Scientist: What is the target, and where on it does the binder sit?

Colleague: It is the mycofactocin system protein MftB from Devosia, possibly a single domain of it. MftB proteins help make the redox cofactor mycofactocin. The site combines strands around Asn19 to Tyr28 and Glu33 to Leu38 with a helix carrying Ser82, Asp85 and Glu86. It offers greasy and aromatic side chains (Met26, Tyr28, Val35, Phe37), a positive charge at Arg34 and an acidic patch at Asp85 and Glu86.

Scientist: These are the sequences I'm starting from, the second being a 79-residue minibinder.

Target: MTEIAPDTKFSSVDGIEVNRVPDGAMVYQNERERVHFLNPTALIVFELCGLNKTAGEIEAFIADAFGLDVAPTEAVKDCLASLLDEGLVVCAPSSAAP

Starting binder: MSFRRKGLMKKILKLFKDDPELLKEFLEEEAIELENAGLVRVKPNGLDGYEIVVDLKNEKQYERFMEIARRFLERKRRQ

Here is the predicted structure of the unmutated complex.
Amino acid sequence: MTEIAPDTKFSSVDGIEVNRVPDGAMVYQNERERVHFLNPTALIVFELCGLNKTAGEIEAFIADAFGLDVAPTEAVKDCLASLLDEGLVVCAPSSAAP
Amino acid sequence: MSFRRKGLMKKILKLFKDDPELLKEFLEEEAIELENAGLVRVKPNGLDGYEIVVDLKNEKQYERFMEIARRFLERKRRQ
């Protein structure tokens, strides 16, 4: 399993349709013919990936949104790994410098 | 085996009248039966939540899923 470094940048995947429901979203993965339900916390992580945030930025956002003194790094990494495994997001190492 | 997955998601969505809330209700209420039959994956995450993934790999799974879905919808109508 590839470890997720804090500067790992995430992106959304083409062909994903998001349909919000009261307690999350139904996500339609058209090219794979899969339907996903994401609860509200998984949905936030997924949406931040769509804004091209890094793992560290997502962790910081979640800590602030949930009023936590310490970022829930392990939980966020597990959520990101799940989204990667299902093909709902992709990641890249930090861009080549300069 | 001639099973083709094209249009499968559209057929499921049409059965639920393109109502994502009704589809969510179905997946949550029938999660145990669906998972036992190998029709969904229920994936807890560390953020006090979970994902349910519908991933039907063959015609037999599709037919079983639709059978369970129609049964749910019939019960829902009687309520």

Colleague: Bear in mind that the structures and the binding outcomes alike are computed estimates; nothing here has been measured. Each variant is compared with the parent sequence, meaning the best design so far.

Scientist: Can I order Gly49Gln without worrying about losing binding?

Colleague: No, binding is predicted to drop, so the parent sequence stays. Gly49, on the binder's second strand, only brushes the target's Asn39. The model finds no clear placement for Gln49. Perhaps a long side chain is simply too bulky here.

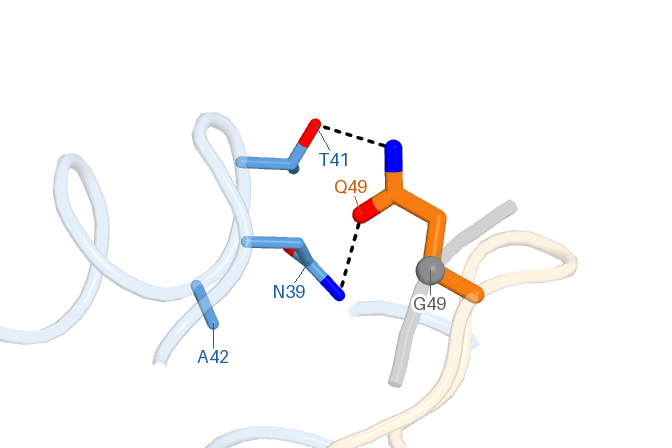
Close-up of Gly49Gln near target residues Asn39, Thr41 and Ala42, with the old side chain gray, the new one orange and the target blue. Only one of the repeated predictions is pictured each time, with dashes for its possible hydrogen bonds; a bond that most other predictions lack is treated as absent in the text.

Scientist: How does Leu27Ile/Val54Tyr compare with the parent sequence in affinity?

Colleague: It is predicted to fall short, and the parent is kept. Val54 pairs backbone to backbone with the target's Val35 and also packs against it, while Leu27, on the second helix, makes slight contact with Met26. Neither new side chain gets a clear placement. Tyr54 may be too large for Val54's spot, but the two replacements can't be separated.

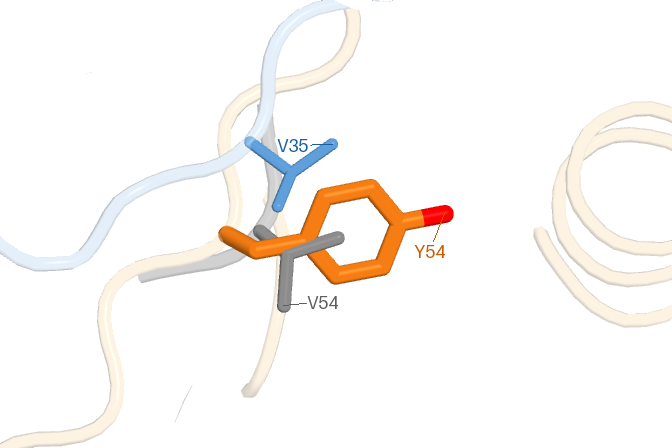
Close-up of Val54Tyr beside the target's Val35.

Scientist: Evaluate Arg5Asp against the parent sequence.

Colleague: It probably matches the parent, which stays in place. Arg5's side chain hydrogen-bonds to the backbone of the target's Arg32 but lies close to Arg34, another positive charge. Asp5 makes no lasting contact, and backbone hydrogen bonds from the binder's Gly7 and Leu47 disappear too. Relief from the like charge may offset those losses.

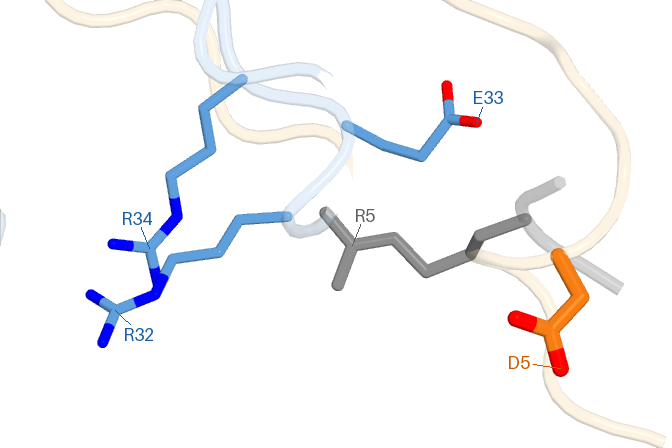
Close-up of Arg5Asp with target residues Arg32, Glu33 and Arg34.

Scientist: Would Asp48Leu/Ile52Glu be safe to order, or might binding suffer?

Colleague: Binding likely drops, according to the prediction, so this variant is not carried forward. Ile52 pairs with the backbone of the target's Phe37 and packs against that residue; Asp48, in the neighboring loop, only grazes Asn39. The model places neither new residue clearly. A charged Glu52 is a poor match for an aromatic ring, though Asp48Leu could share the blame.

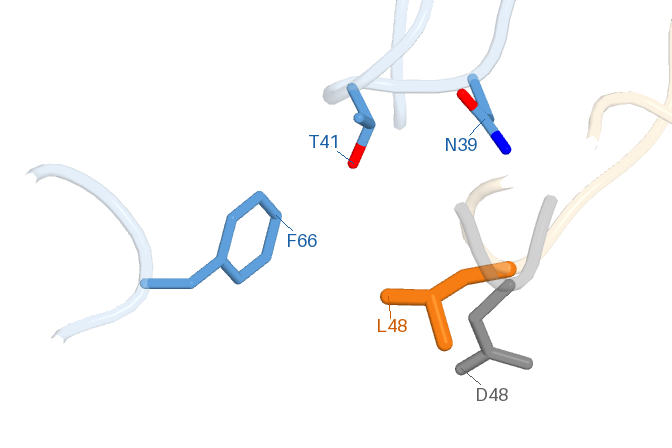
Close-up of Asp48Leu near target residues Asn39, Thr41 and Phe66.

Scientist: And Leu13Gly/Pro44Phe: how does its affinity compare with the parent's?

Colleague: It is predicted to outperform the parent and becomes the new parent sequence. The contacts don't explain why. Leu13, on the first helix, packs on the target's Tyr28, and Gly13 gives that up. Position 44 touches nothing before or after. Elsewhere, Glu28 now packs on Phe37 and Glu51 hydrogen-bonds to His36, while Met9 loses Tyr28 and Lys24 loses Met26. Neither replacement can be credited alone.

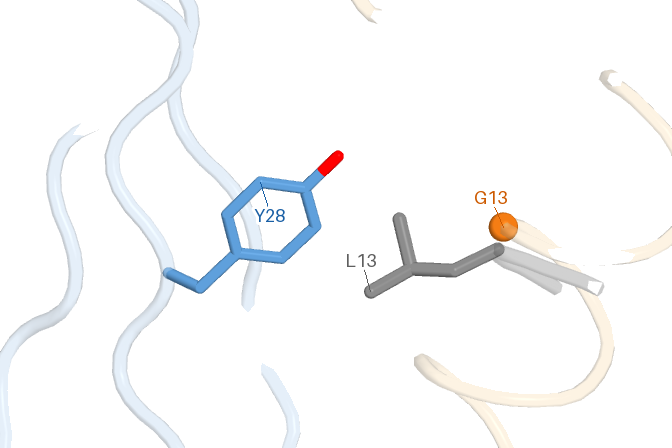
Close-up of Leu13Gly beside the target's Tyr28.

Scientist: What does Lys43Leu/Ile52Asn do relative to this new parent?

Colleague: It probably underperforms by a wide margin, and the parent stays. Lys43, on the first strand, hydrogen-bonds to the target's Ser82 and forms salt bridges with Asp85 and Glu86. Leu43 has no charge to offer those acids, and Asn52 is a polar substitute for a residue that packs on Phe37. Both changes look unfavorable, but the prediction doesn't apportion the loss, and neither residue is clearly placed.

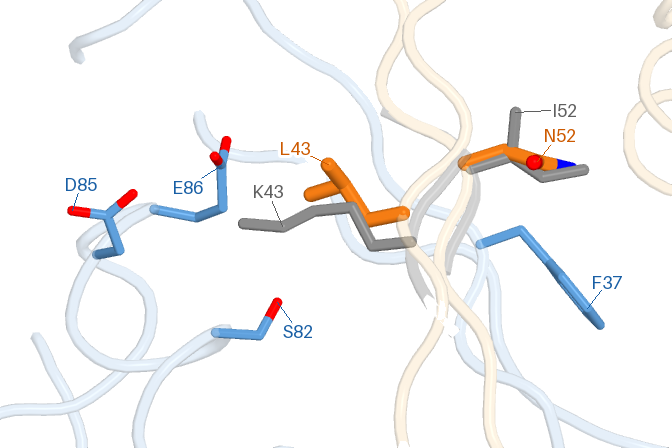
Close-up of Lys43Leu/Ile52Asn with target residues Phe37, Ser82, Asp85 and Glu86.

Scientist: Can I order Glu21Asn without giving up binding?

Colleague: Yes, binding is expected to hold steady, though with no gain the parent is retained. Glu21, on the second helix, packs on the target's Pro22. Asn21 does the same and adds Val21, while Lys24 loses its packing on Asp23. Glu21's charge has no partner in the model, which may be why losing it costs little.

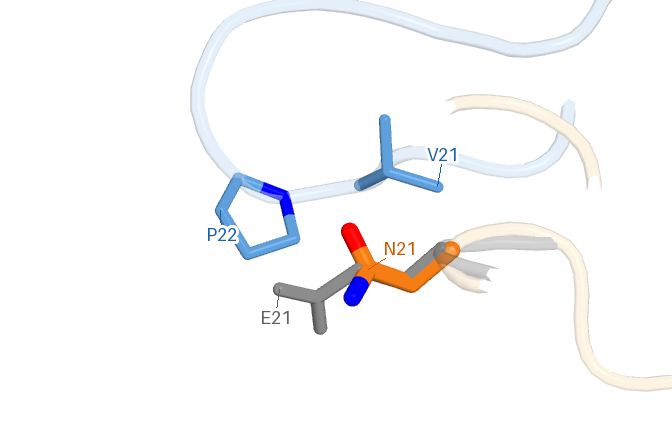
Close-up of Glu21Asn with target residues Val21 and Pro22.

Scientist: I'd like to know how Met9Val compares in affinity.

Colleague: It is predicted to beat the parent and replaces it. Met9, on the first helix, packs on the target's Glu33, Arg34 and Val35, and its backbone hydrogen-bonds to Glu33. Val9 keeps all of that and adds Tyr28 and Asn30. Ile12, Leu23 and Leu27 also gain greasy contacts, though Glu28 loses Phe37. The smaller side chain seems to fit this surface better.

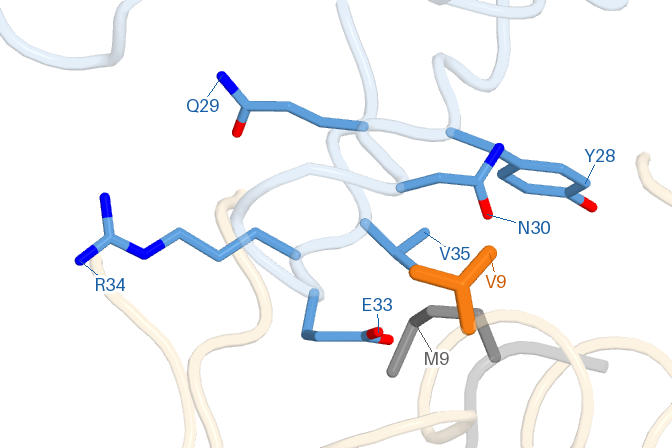
Close-up of Met9Val with target residues Tyr28, Gln29, Asn30, Glu33, Arg34 and Val35.

Scientist: Evaluate Arg41Lys/Glu51Ala on that background.

Colleague: It probably underperforms, so the parent is unchanged. Arg41, on the first strand, forms a salt bridge with the target's Glu86 despite sitting near Arg34, and Lys41 is modelled doing the same. Glu51 packs on Leu38 and hydrogen-bonds to Ser82; Ala51 keeps only faint touches, and Lys43 loses its own hydrogen bond to Ser82. Those lost polar contacts may matter, but the pair leaves it open.

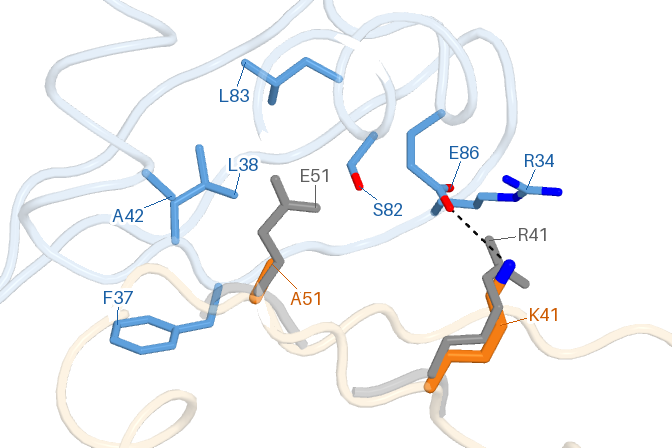
Close-up of Arg41Lys/Glu51Ala with target residues Arg34, Phe37, Leu38, Ala42, Ser82, Leu83 and Glu86.

Scientist: Then is Arg41Lys by itself something I could order without losing binding?

Colleague: No, binding is predicted to drop here as well, and the parent stays. This time Lys41 makes no lasting contact, so the salt bridge to the target's Glu86 is gone. Yet the paired variant kept that bridge and still did worse. Lys carries the same charge as Arg, so charge alone doesn't explain the preference for Arg41.

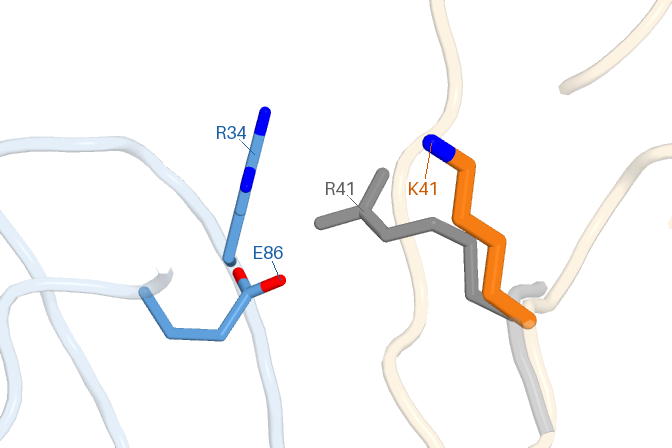
Close-up of Arg41Lys with target residues Arg34 and Glu86.

Scientist: How does Asp55Arg compare with the parent sequence?

Colleague: It falls far short in the prediction and is dropped. Asp55, in the loop after the second strand, forms a salt bridge with the target's Arg34. Arg55 still packs there, but now sets positive against positive, and repulsion is the likely reason for the loss. Val9 also loses Arg34, and Ile12 loses Val35.

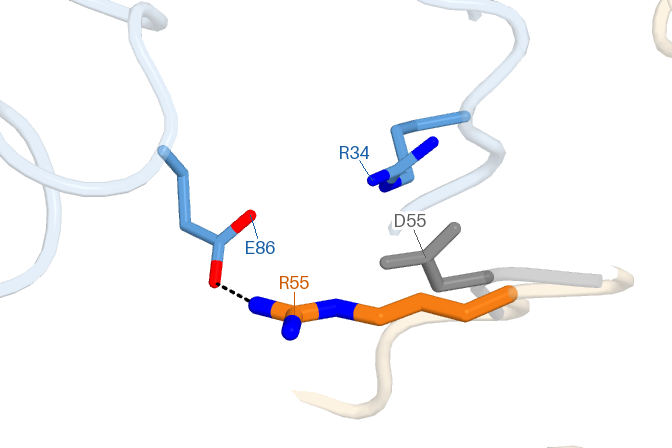
Close-up of Asp55Arg with target residues Arg34 and Glu86.

Scientist: What about Asp48Ile/Val53Leu?

Colleague: It probably does far worse than the parent, which remains. Ile48 packs on the target's Thr41 but loses a backbone hydrogen bond to Asn39. Leu53 keeps Val53's packing on His36 and Glu86 and adds Arg34. Val9 and Ile12 lose contacts elsewhere in the interface. The extra bulk may disturb the fit, but which replacement does the harm is unresolved.

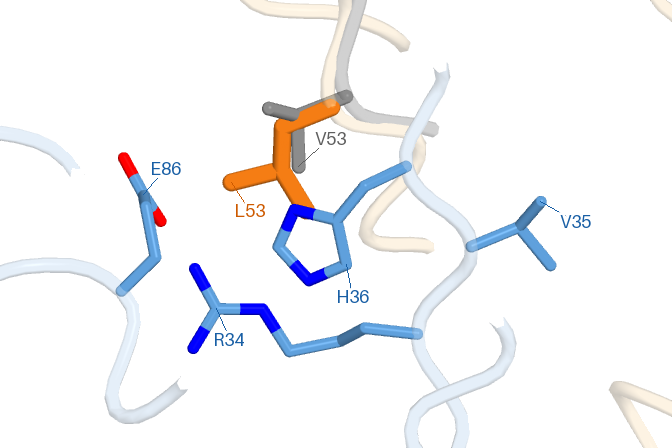
Close-up of Val53Leu with target residues Arg34, Val35, His36 and Glu86.

Scientist: Could I order Glu51Ser without worrying about binding?

Colleague: Yes, binding is predicted to improve, and this variant becomes the parent. Ser51 gives up Glu51's hydrogen bond to the target's Ser82 but still packs on Leu38. Lys24 regains Met26, and Glu28 regains Phe37. A small, uncharged side chain may simply sit more comfortably beside greasy Leu38.

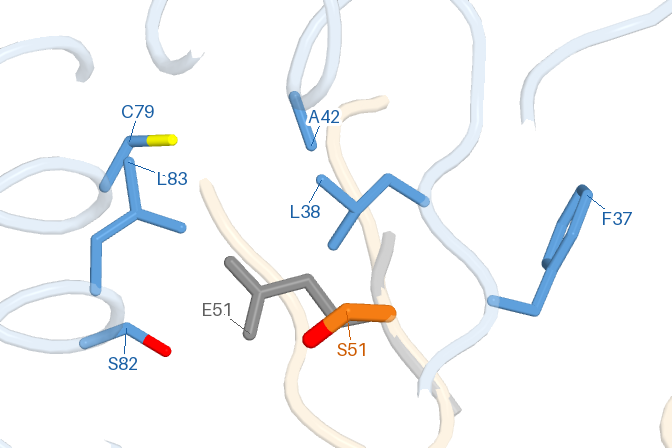
Close-up of Glu51Ser with target residues Phe37, Leu38, Ala42, Cys79, Ser82 and Leu83.

Scientist: With Ser51 in the parent, how does Ser51Phe compare in affinity?

Colleague: It is predicted to fall short, so Ser51 stays. Phe51 reaches much more of the target, packing on Leu38, Ala42, Cys79, Ser82 and Leu83, but Lys43 loses its hydrogen bond to Ser82. More contact isn't automatically better; the large ring may crowd its polar neighbors.

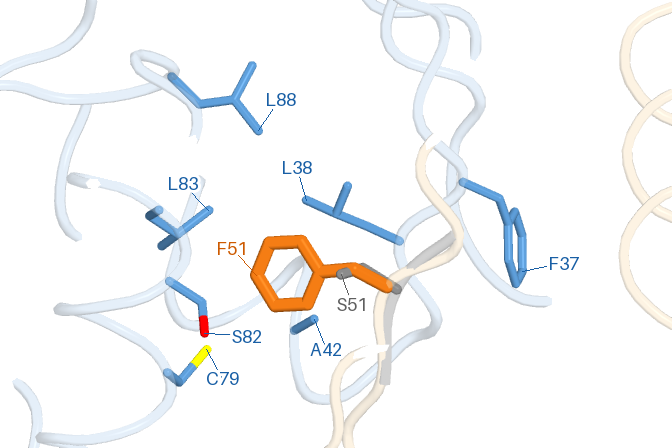
Close-up of Ser51Phe with target residues Phe37, Leu38, Ala42, Cys79, Ser82, Leu83 and Leu88.

Scientist: Evaluate Leu23Ser/Glu28Leu.

Colleague: It probably underperforms, and the parent is kept. Leu23, on the second helix, packs on the target's Met26 and Tyr28; Ser23 keeps only Met26. Leu28 packs on Phe37 just as Glu28 does. Gly7 and Leu8 lose backbone hydrogen bonds to Glu33, despite new contacts from Phe16 and Lys17. Less greasy surface at position 23 is a plausible cause, but not an isolated one.

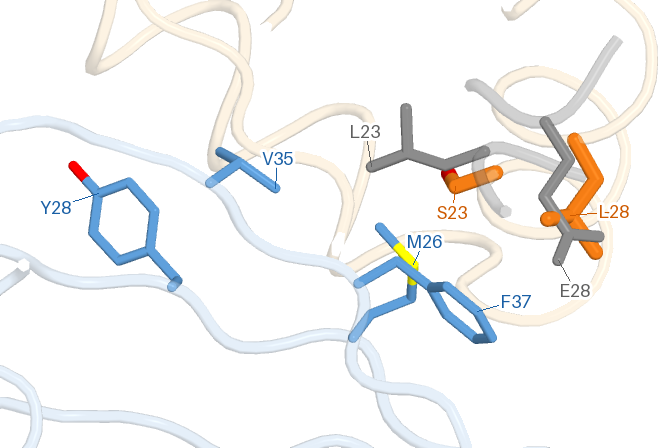
Close-up of Leu23Ser/Glu28Leu with target residues Met26, Tyr28, Val35 and Phe37.

Scientist: Would Leu23Ala, on its own, keep binding intact?

Colleague: No, a large drop is predicted, and the parent stands. Ala23 barely reaches the target's Met26 and loses Tyr28. Leu8 and Val9 lose contacts as well, while Lys17 gains a salt bridge with the target's Glu17. Ala is greasy but short, so size appears to matter here.

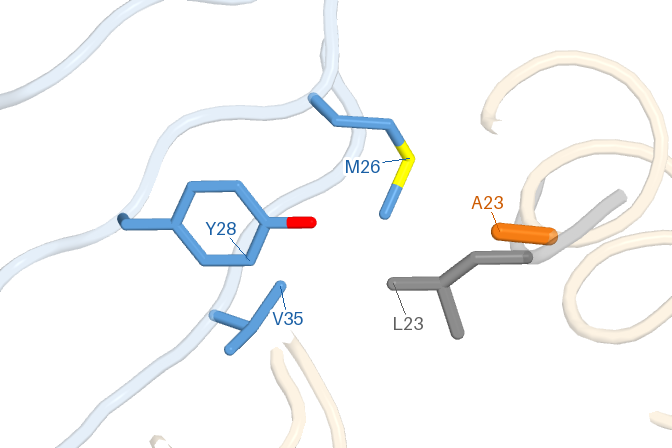
Close-up of Leu23Ala with target residues Met26, Tyr28 and Val35.

Scientist: How does Val53Ser/Lys57Thr compare with the parent sequence?

Colleague: It is predicted to outperform it and is carried forward. Val53, on the second strand, packs on the target's His36 and Glu86. Ser53 gives up Glu86 but hydrogen-bonds to His36, a sensible polar match. Position 57 touches nothing either way, though its share can't be excluded. Asn45 gains Asp78, while Lys43 loses its hydrogen bond to Ser82 and Ser51 its packing on Leu38.

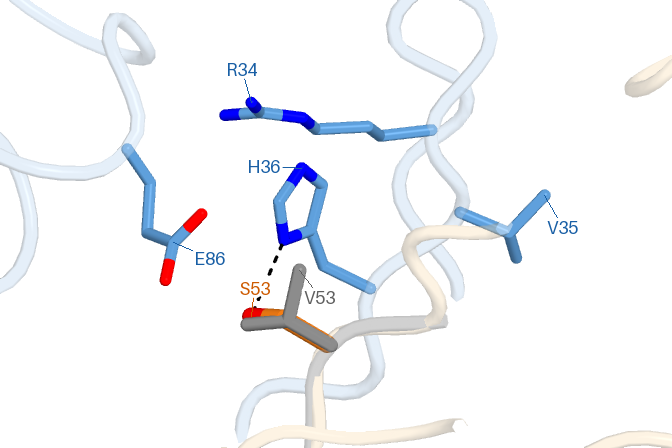
Close-up of Val53Ser with target residues Arg34, Val35, His36 and Glu86.

Scientist: So which design comes out on top?

Colleague: That one, combining Met9Val, Leu13Gly, Pro44Phe, Glu51Ser, Val53Ser and Lys57Thr. It is predicted to bind far better than the starting design.

Final binder: MSFRRKGLVKKIGKLFKDDPELLKEFLEEEAIELENAGLVRVKFNGLDGYSISVDLTNEKQYERFMEIARRFLERKRRQ

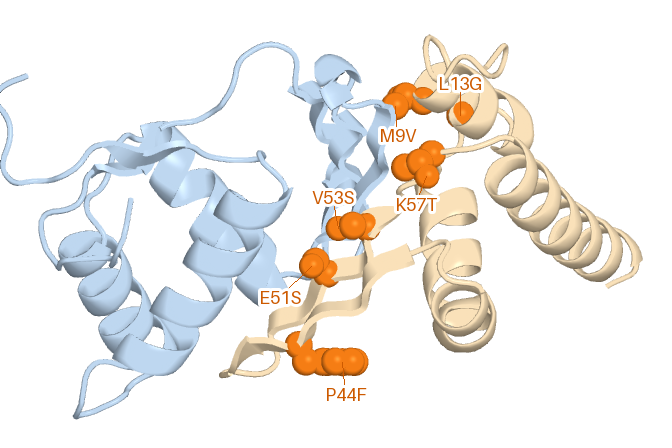
The whole final complex, with the target pale blue, the binder pale orange and the side chains that differ from the start shown as orange spheres.

Scientist: What does this target want from a binder?

Colleague: The predictions favor a greasy helix face, with Leu23 full-sized against the target's Met26 and Tyr28, and compact Val9 near Tyr28 and Val35. They favor matched charges: Asp55 facing Arg34, and Arg41 facing Glu86, where even Lys scores as a loss. Lys43 suits Asp85 and Glu86, though it was only replaced alongside Ile52.

On the second strand, Ile52 and Val54 pair with the target's Phe37 and Val35. Every replacement there did worse, but always in company, so keeping them is prudent rather than proven. Small Ser51 is preferred over Glu or Phe, and Ser53 looks good beside His36, with Lys57Thr as a caveat. Positions 5 and 21 tolerate the single changes tried.

What to avoid is a positive charge at 55, a shortened side chain at 23, and bulk at 49 or 51, even where it adds contacts. The benefit of Leu13Gly/Pro44Phe remains unexplained, so it makes a poor general rule.